Designing a minibinder for a trafficking protein particle complex subunit

A phenylalanine projects from a helix in the middle of this binding site, with polar and charged residues on either side. It belongs to the target, a trafficking protein particle complex subunit from Phaeodactylum tricornutum.

Target sequence: MSQAQSALLLVIVGRNEPLYEANLLASANNSTAAQLQQSETMTRQNYFVTHSALDLVEKAAFTTHSMYLRVVDKVNQQQVSAFLTAGHTKFMLLHGGHRHRHNEDTIRGFFQDLYELYVKVPLNPLRPYDSPIRSDNFNRRVRALANRYFA

Starting minibinder: MKDFEEFAEYFLKQLRKSRKSFSEEYRELFESSEQLVEHFLKRYRNGKLRSSRIRKRIQEELKIMYEEFKELFEKAEEENQ

This is the structural model for those sequences.
């Protein structure tokens, strides 16, 4: 039985532009050039799947009053979960594969804590709408948060 | 290409045909790619690619994926001769 590669990718998208992208899975070393190339191709596919699920967020938002939209797309034994803020920012998390089973409570908790980190970013007056988040501190805190919930 | 469905069907056919020529090392790559192309073809047929902007991005990405596989498709064809 073939298994999809494990994935843990976070994409934060503003109204029109991505604000932050992170591959949160600790990378196993690839031992050959072919394995490295295949891993890069599959990683690109995973980011693509995650971005493509934005089309489905709008429909999912109509089904709930909660910011947490649950799973909005499924492909390759993987799931895309979404969280939509009042400011129309979307948190998209691609997760799944054989060892990364994550129940809804875990995903919701991660998104809620991520939201708390995120709202502190707009207090920087030098970040206009849809500007990428380039803070090293934010990146470290997001990765630490992901490790706490998904490691 | 204006005919997203025709391209996706062709690409899927090539993936399925060629995967048989490659060892287990490549199996996950082919299976992942097949499932992805199948996924977007299904979304298209079910009317779930609502944004033309996102539909065009998906088509562009599928073309990029196809070019990445083109050498593998050529190798598979050589082995079938």
């Amino acid at each position: 039985m073939s298994q999809a590669q494990s994935a843990l990718l976070l994409v934060i998208v503003g109204r029109n532009e991505p604000l932050y992208e992170a591959n949160l899975l600790a990378s196993a070393n690839n031992s050959t050039a072919a394995q490295l190339q295949q891993s890069e191709t599959m990683t690109r596919q995973n980011y693509f799947v995650t971005h493509s699920a934005l089309d489905l967020v709008e429909k999912a938002a109509f089904t709930t009053h909660s910011m947490y939209l649950r799973v909005v797309d499924k492909v390759n034994q993987q799931q895309v979960s979404a969280f939509l803020t009042a400011g129309h920012t979307k948190f998209m998390l691609l997760h799944g594969g054989h060892r990364h089973r994550h129940n809804e409570d875990t995903i919701r908790g991660f998104f809620q804590d991520l939201y708390e980190l995120y709202v502190k970013v707009p207090l920087n007056p030098l970040r206009p709408y849809d500007s990428p988040i380039r803070s090293d501190n934010f990146n470290r805190r997001v990765r630490a948060l992901a490790n706490r919930y998904f490691a | 290409m204006k005919d997203f469905e025709e391209f996706a069907e062709y690409f899927l056919k090539q993936l399925r045909k060629s995967r048989k020529s490659f060892s287990e090392e490549y199996r996950e790559l082919f299976e992942s790619s097949e499932q992805l192309v199948e996924h977007f073809l299904k979304r298209y047929r079910n009317g779930k690619l609502r944004s033309s902007r996102i539909r065009k991005r998906i088509q562009e990405e599928l073309k990029i994926m196809y070019e990445e596989f083109k050498e593998l498709f050529e190798k598979a064809e050589e082995e079938n001769q």

The 81-residue binder meets the target mainly through its second and third helices. All structures and binding effects described here come from computation, not from measurement. Each mutant is made from the best design so far, initially the starting minibinder, and is compared with it. Substitutions are always in the binder and carry forward only when the mutant ranks better.

1. Problem: Binder Asn46, in helix 2, has no steady contact with the target. What does N46R do? Solution: The mutant ranks about the same and is set aside. Arg46 finds no lasting partner either, which probably explains why its extra length and charge count for little.

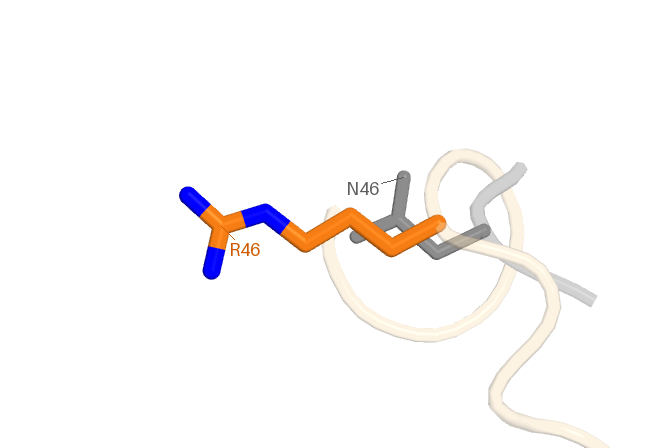
N46R, with no target residue near enough to draw; close-ups show the old side chain in gray, the new in orange and target residues in blue. Each close-up shows one of several predicted models, with close polar atoms joined by dashes; the text goes by what most predictions agree on, which may be fewer bonds.

2. Problem: Binder Arg43 hydrogen-bonds to target Ser52, forms salt bridges with Asp55 and Asp73, and rests against Leu56. Binder Glu68 pairs with target Arg44. How does R43L/E68K fare? Solution: It ranks worse. Leu43 holds no steady contact, and Lys68 only grazes target Gln37 and Thr41. Lost charge pairing is a likely cause, though the two substitutions are not tested separately.

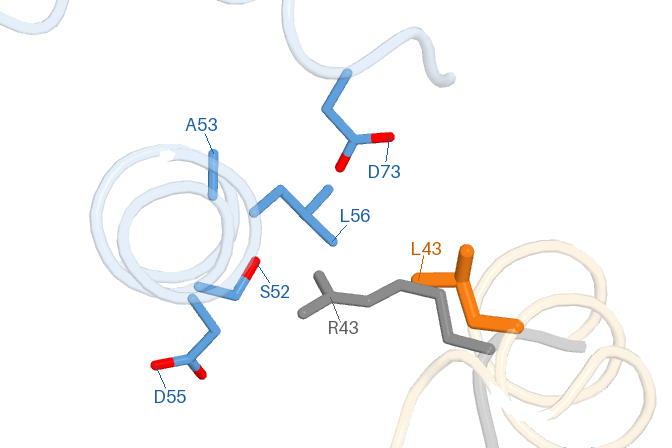
R43L with target Ser52, Ala53, Asp55, Leu56 and Asp73.

3. Problem: E28A/R43N/R50N replaces the same arginine, along with Glu28, which brushes target Ser2, Gln3 and Met42, and Arg50, which brushes target Asp55. What follows? Solution: The set is predicted to weaken binding. Ala28 just reaches target Met42, and neither asparagine keeps a steady contact. Asn43 is polar, but presumably lacks the reach and charge to bridge the target's aspartates.

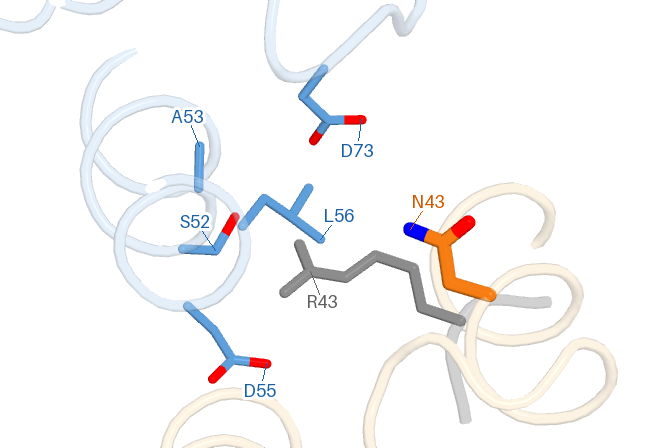
R43N with target Ser52, Ala53, Asp55, Leu56 and Asp73.

4. Problem: In a binder loop, Lys48 lies near the like charge of target Lys59, and Arg50 lightly touches target Asp55. What is the effect of K48E/R50H? Solution: The ranking hardly moves, so the starting design stays. The like-charge pairing disappears, and binder His50 and Ser51 make backbone hydrogen bonds to target Asp55. Binder Leu36 loses target Phe48, which may offset these gains.

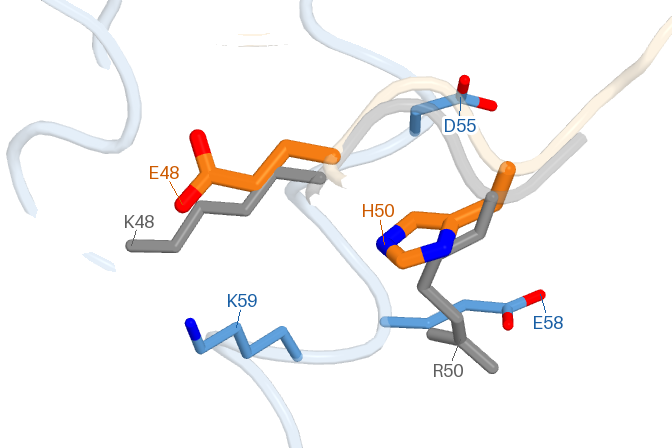
K48E/R50H with target Asp55, Glu58 and Lys59.

5. Problem: Binder Leu29, in helix 2, lies against target Gln38 and Thr41, while Ile54, in helix 3, meets target Asp55. Where does L29Q/I54F rank? Solution: It ranks worse. Phe54 still meets Asp55, but Gln29 scarcely reaches Gln38, and binder Tyr26 and Met65 lose target Gln38 and Gln45, respectively. A polar residue at 29 may pack less well, or the bulky ring at 54 may shift the binder.

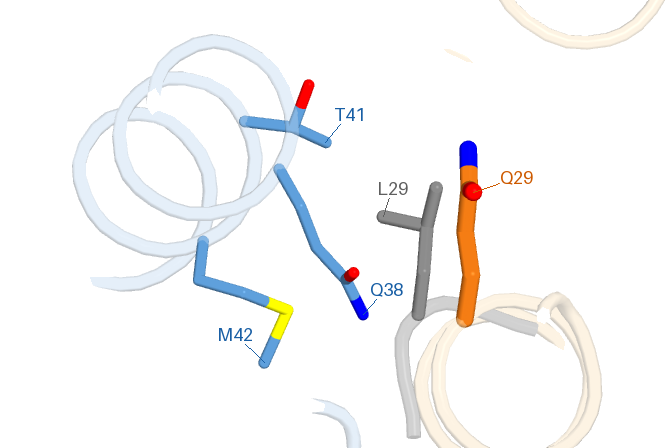
L29Q with target Gln38, Thr41 and Met42.

6. Problem: Binder Ile64, in helix 3, makes no lasting target contact. What does I64Y do? Solution: It is predicted to strengthen binding, and the mutant becomes the best design so far. Tyr64 lies against target Arg44. The longer aromatic side chain probably spans a gap that isoleucine cannot, offering the kind of flat surface that suits arginine.

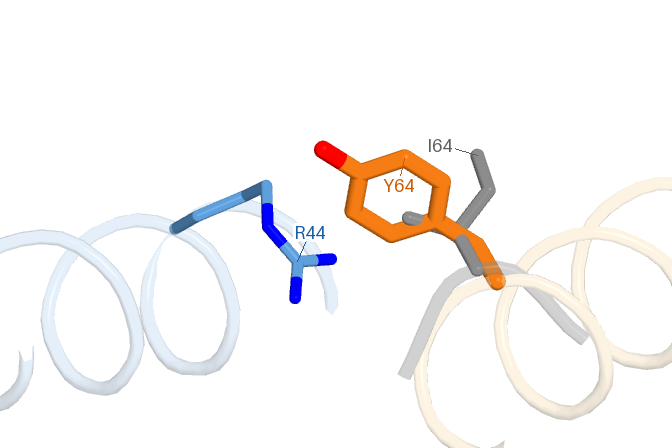
I64Y with target Arg44.

7. Problem: Binder Glu31, in helix 2, now only skims target Ser2, Gln3 and Asn76. Does reversing its charge with E31R matter? Solution: Predicted binding is essentially unchanged, and Glu31 stays. Arg31 merely brushes target Ser2, suggesting that neither charge has much to engage at this edge.

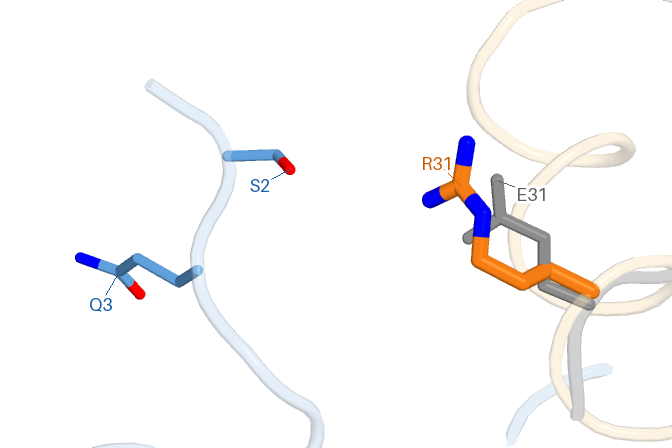
E31R with target Ser2 and Gln3.

8. Problem: In helix 2, binder Ser33 hydrogen-bonds to target Gln45, and Leu36 sits against target Gln45 and Val49. How does S33I/L36F fare? Solution: This mutant ranks better, and both substitutions carry forward. Ile33 meets target Thr41, while Phe36 covers Gln45, Phe48 and Val49. Broader nonpolar packing plausibly outweighs the loss of the serine's hydrogen bond and of the salt bridge from binder Arg43 to target Asp55. Neither substitution can be credited alone.

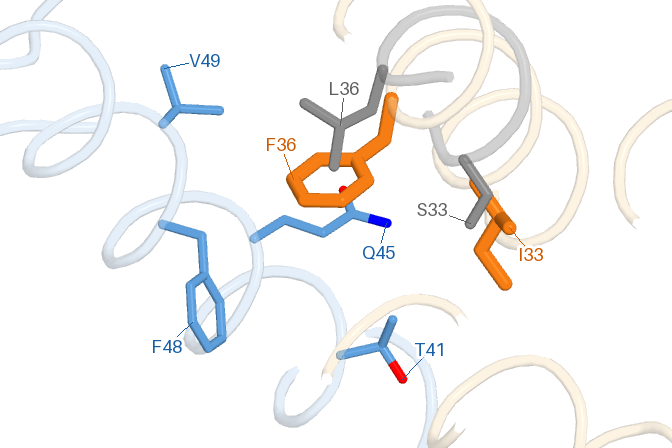
S33I/L36F with target Thr41, Gln45, Phe48 and Val49.

9. Problem: Binder Gln35 rests on target Asn76, Arg43 engages target Ser52, Leu56 and Asp73, and Glu61 pairs with target Arg44 while touching Phe48. What comes of Q35H/R43K/E61L? Solution: It ranks far worse. The binder cannot be placed reliably, so no new contacts can be described. Possibly lysine cannot reproduce arginine's spread of hydrogen bonds, and leucine cannot form a salt bridge, but the cause remains uncertain.

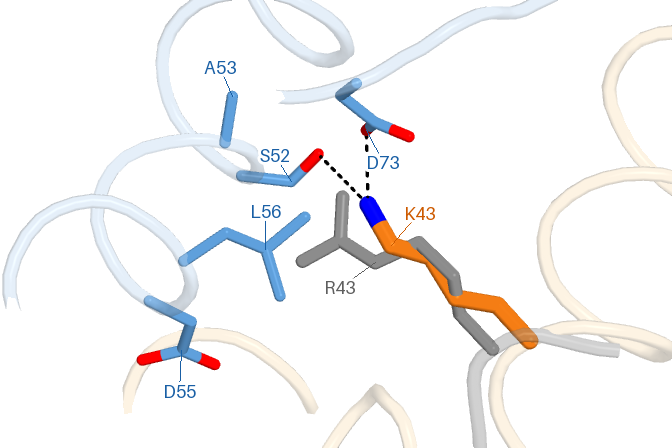
R43K with target Ser52, Ala53, Asp55, Leu56 and Asp73.

10. Problem: Binder Leu15, in helix 1, has no steady contact with the target. What does L15A do? Solution: It is predicted to weaken binding greatly. Ala15 also stays off the target, yet binder Lys48 and Arg50 lose target Leu56 and Asp55, and other contacts appear. Direct contacts do not explain the result; the leucine may support the core that holds the binding helices in place.

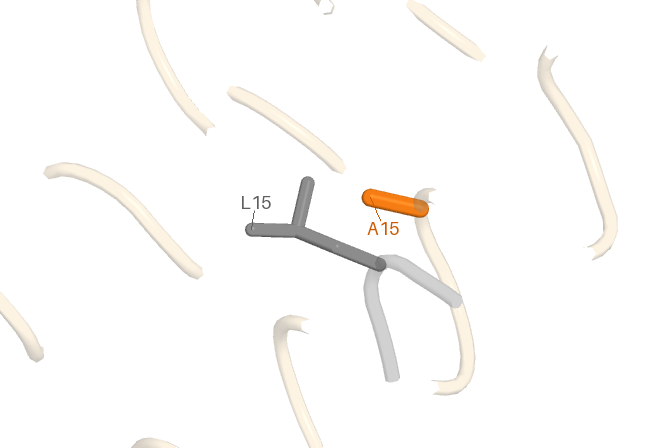
L15A, with no target residue near enough to draw.

11. Problem: Binder Gln35 touches target Asn76, and His39, a helical turn away, hydrogen-bonds to target Asp73 and leans on Val75. Where does Q35N/H39V rank? Solution: It ranks far worse. Asn35 gains a hydrogen bond to Asn76, but Val39 loses Asp73 and hardly reaches Val75. The shorter pair probably fits this target strand poorly, and valine's side chain cannot hydrogen-bond.

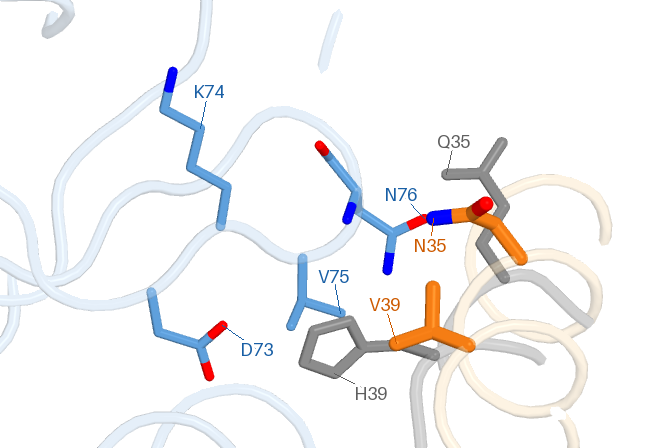
Q35N/H39V with target Asp73, Lys74, Val75 and Asn76.

12. Problem: In helix 3, binder Arg57 hydrogen-bonds to target Tyr47, and both Arg57 and Ile58 contact target Phe48. What is the effect of R57A/I58G? Solution: The pair is predicted to strengthen binding and is kept. Ala57 still lies against Phe48, Gly58 only grazes it, and binder Glu25 and Tyr26 gain hydrogen bonds to target Gln38 and Gln37. Less bulk beside the ring may let the binder settle differently, though the local contacts alone show no clear gain.

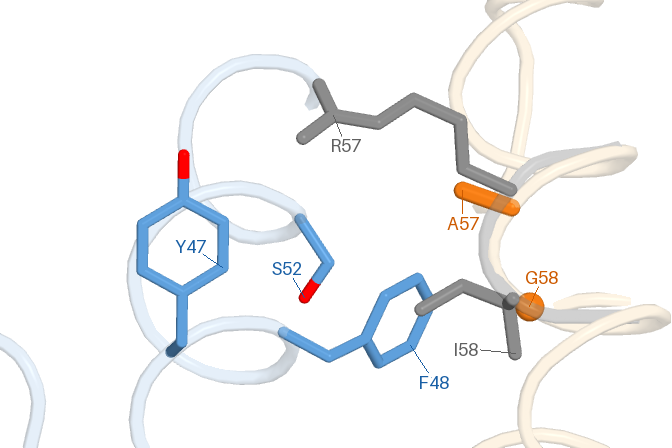
R57A/I58G with target Tyr47, Phe48 and Ser52.

13. Problem: Binder Glu28 now touches target Ser2, Ile33 skims target Thr41 and Gln45, and Arg43 holds target Ser52, Leu56 and Asp73. How does E28R/I33L/R43H fare? Solution: The mutant ranks far worse, and no dependable bound arrangement emerges. Histidine, shorter and mostly neutral, is probably a poor stand-in for arginine, but the other substitutions may contribute.

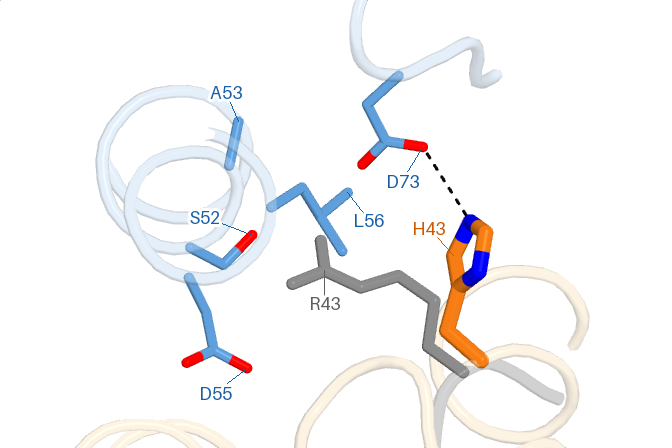
R43H with target Ser52, Ala53, Asp55, Leu56 and Asp73.

14. Problem: E28D/E61D shortens two binder glutamates, Glu28 against target Ser2 and Glu61, which lies along target Arg44 in a salt bridge. What follows? Solution: Binding is predicted to weaken sharply. Asp28 only brushes target Met1 and Ser2, and Asp61 keeps the salt bridge without the packing. Hydrogen bonds to target Gln45, Lys74 and Asp55 also vanish. Reach seems to matter at one or both positions.

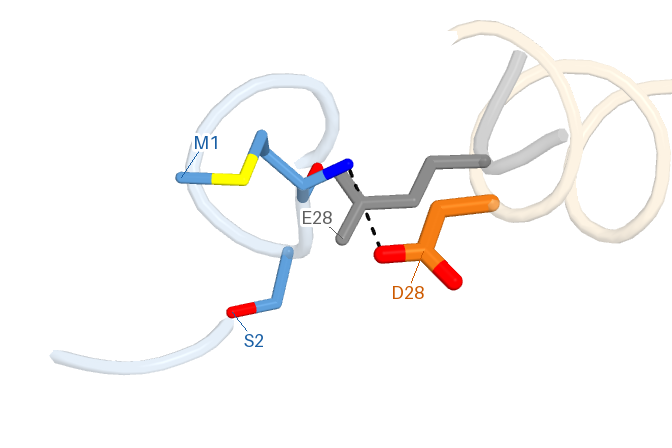
E28D with target Met1 and Ser2.

15. Problem: Binder Glu28 touches target Ser2, the backbone of loop residue Ser51 bonds to target Asp55, and Glu68 engages target Thr41 and Arg44. What does E28Q/S51T/E68K do? Solution: It ranks better and becomes the best design so far. Gln28 rests on target Gln38, Thr51 adds a side-chain hydrogen bond to target Asp55, and binder Lys68 and Leu72 meet target Gln37. Together these gains apparently outweigh the lost salt bridge to Arg44.

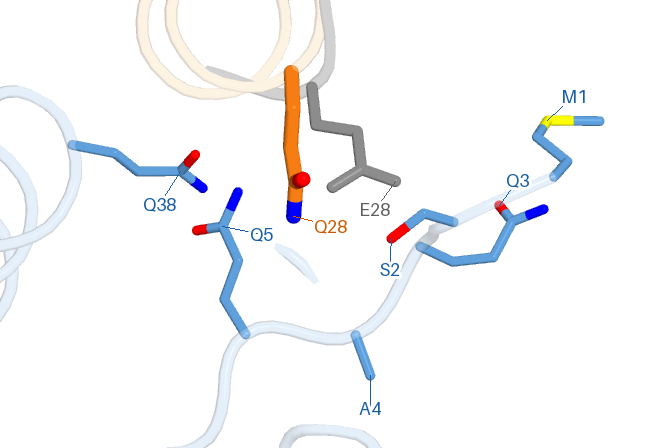
E28Q with target Met1, Ser2, Gln3, Ala4, Gln5 and Gln38.

16. Problem: Binder Gln35 contacts target Asn76, while Ile54 now nestles among target Phe48, Ser52 and Asp55. Where does Q35N/I54R rank? Solution: It ranks far worse. Asn35 hydrogen-bonds to Asn76 and Arg54 forms a salt bridge with Asp55, but position 54 leaves Phe48 and Ser52. Binder Arg50 and Thr51 also lose their backbone bonds to Asp55. The arginine may displace that loop, although Q35N could share the blame.

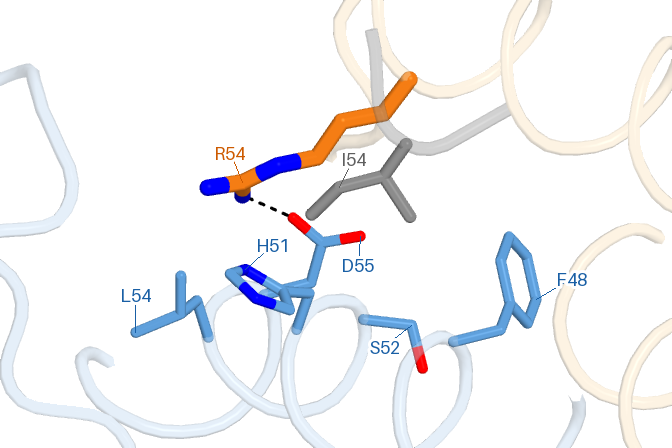
I54R with target Phe48, His51, Ser52, Leu54 and Asp55.

17. Problem: Binder Phe36 covers target Gln45, Phe48 and Val49, the Arg50 backbone bonds to target Asp55, and Glu61 engages target Arg44 and Phe48. What comes of F36Y/R50Y/E61L? Solution: The set is predicted to weaken binding greatly. Tyr36 retains only Gln45, Tyr50 touches Asp55 without the backbone bond, and Leu61 keeps its packing but has no salt bridge. A hydroxyl in a nonpolar patch and the lost polar bonds are all plausible causes.

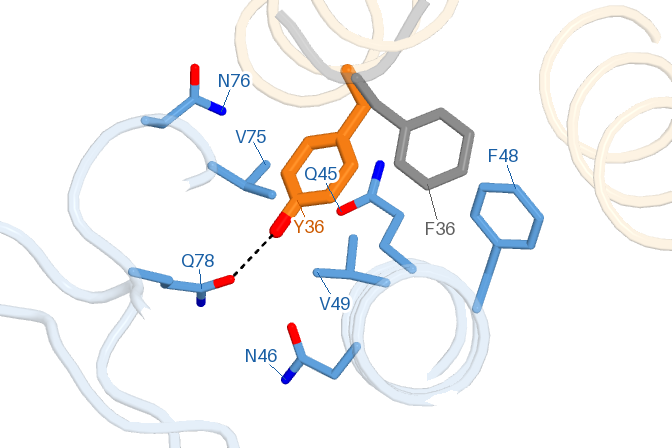
F36Y with target Gln45, Phe48, Val49, Val75 and Asn76 among the residues drawn.

The best design overall is mutant 15, which carries E28Q/S33I/L36F/S51T/R57A/I58G/I64Y/E68K. It ranks far better than the start, and its interface is predicted with confidence.

Final sequence: MKDFEEFAEYFLKQLRKSRKSFSEEYRQLFESIEQFVEHFLKRYRNGKLRTSRIRKAGQEELKYMYEKFKELFEKAEEENQ

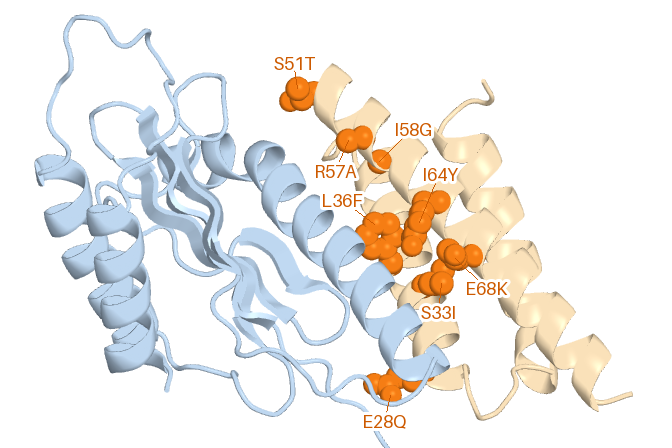
The final complex, with the target in pale blue, the binder in pale orange and side chains that differ from the start as orange spheres.

The predictions favor a nonpolar center around target Phe48 and Val49, supplied by binder Phe36, Phe40 and Ile54, with small residues at 57 and 58. Further along, binder Leu29 and Ile33 cover target Thr41. Apart from Tyr64, the retained substitutions arrive in groups, so their individual worth is unknown.

Around that center, the predictions favor polar side chains of suitable reach. Binder Arg43 links target Ser52 and Asp73, and every mutant replacing it ranks worse, though always alongside other substitutions. Binder His39 and Gln35 meet the target from Asp73 to Asn76, and the loop bearing Thr51 hydrogen-bonds to target Asp55. Target Arg44 is best served by a glutamate at binder position 61 and a tyrosine at 64.

The substitutions tried at binder positions 31 and 46 make little difference. The predictions argue against trimming binder Leu15, even though it lies off the interface, and against combinations that shorten the polar side chains at 35, 39, 43 or 61, or put polar groups at 29, 36 or 54.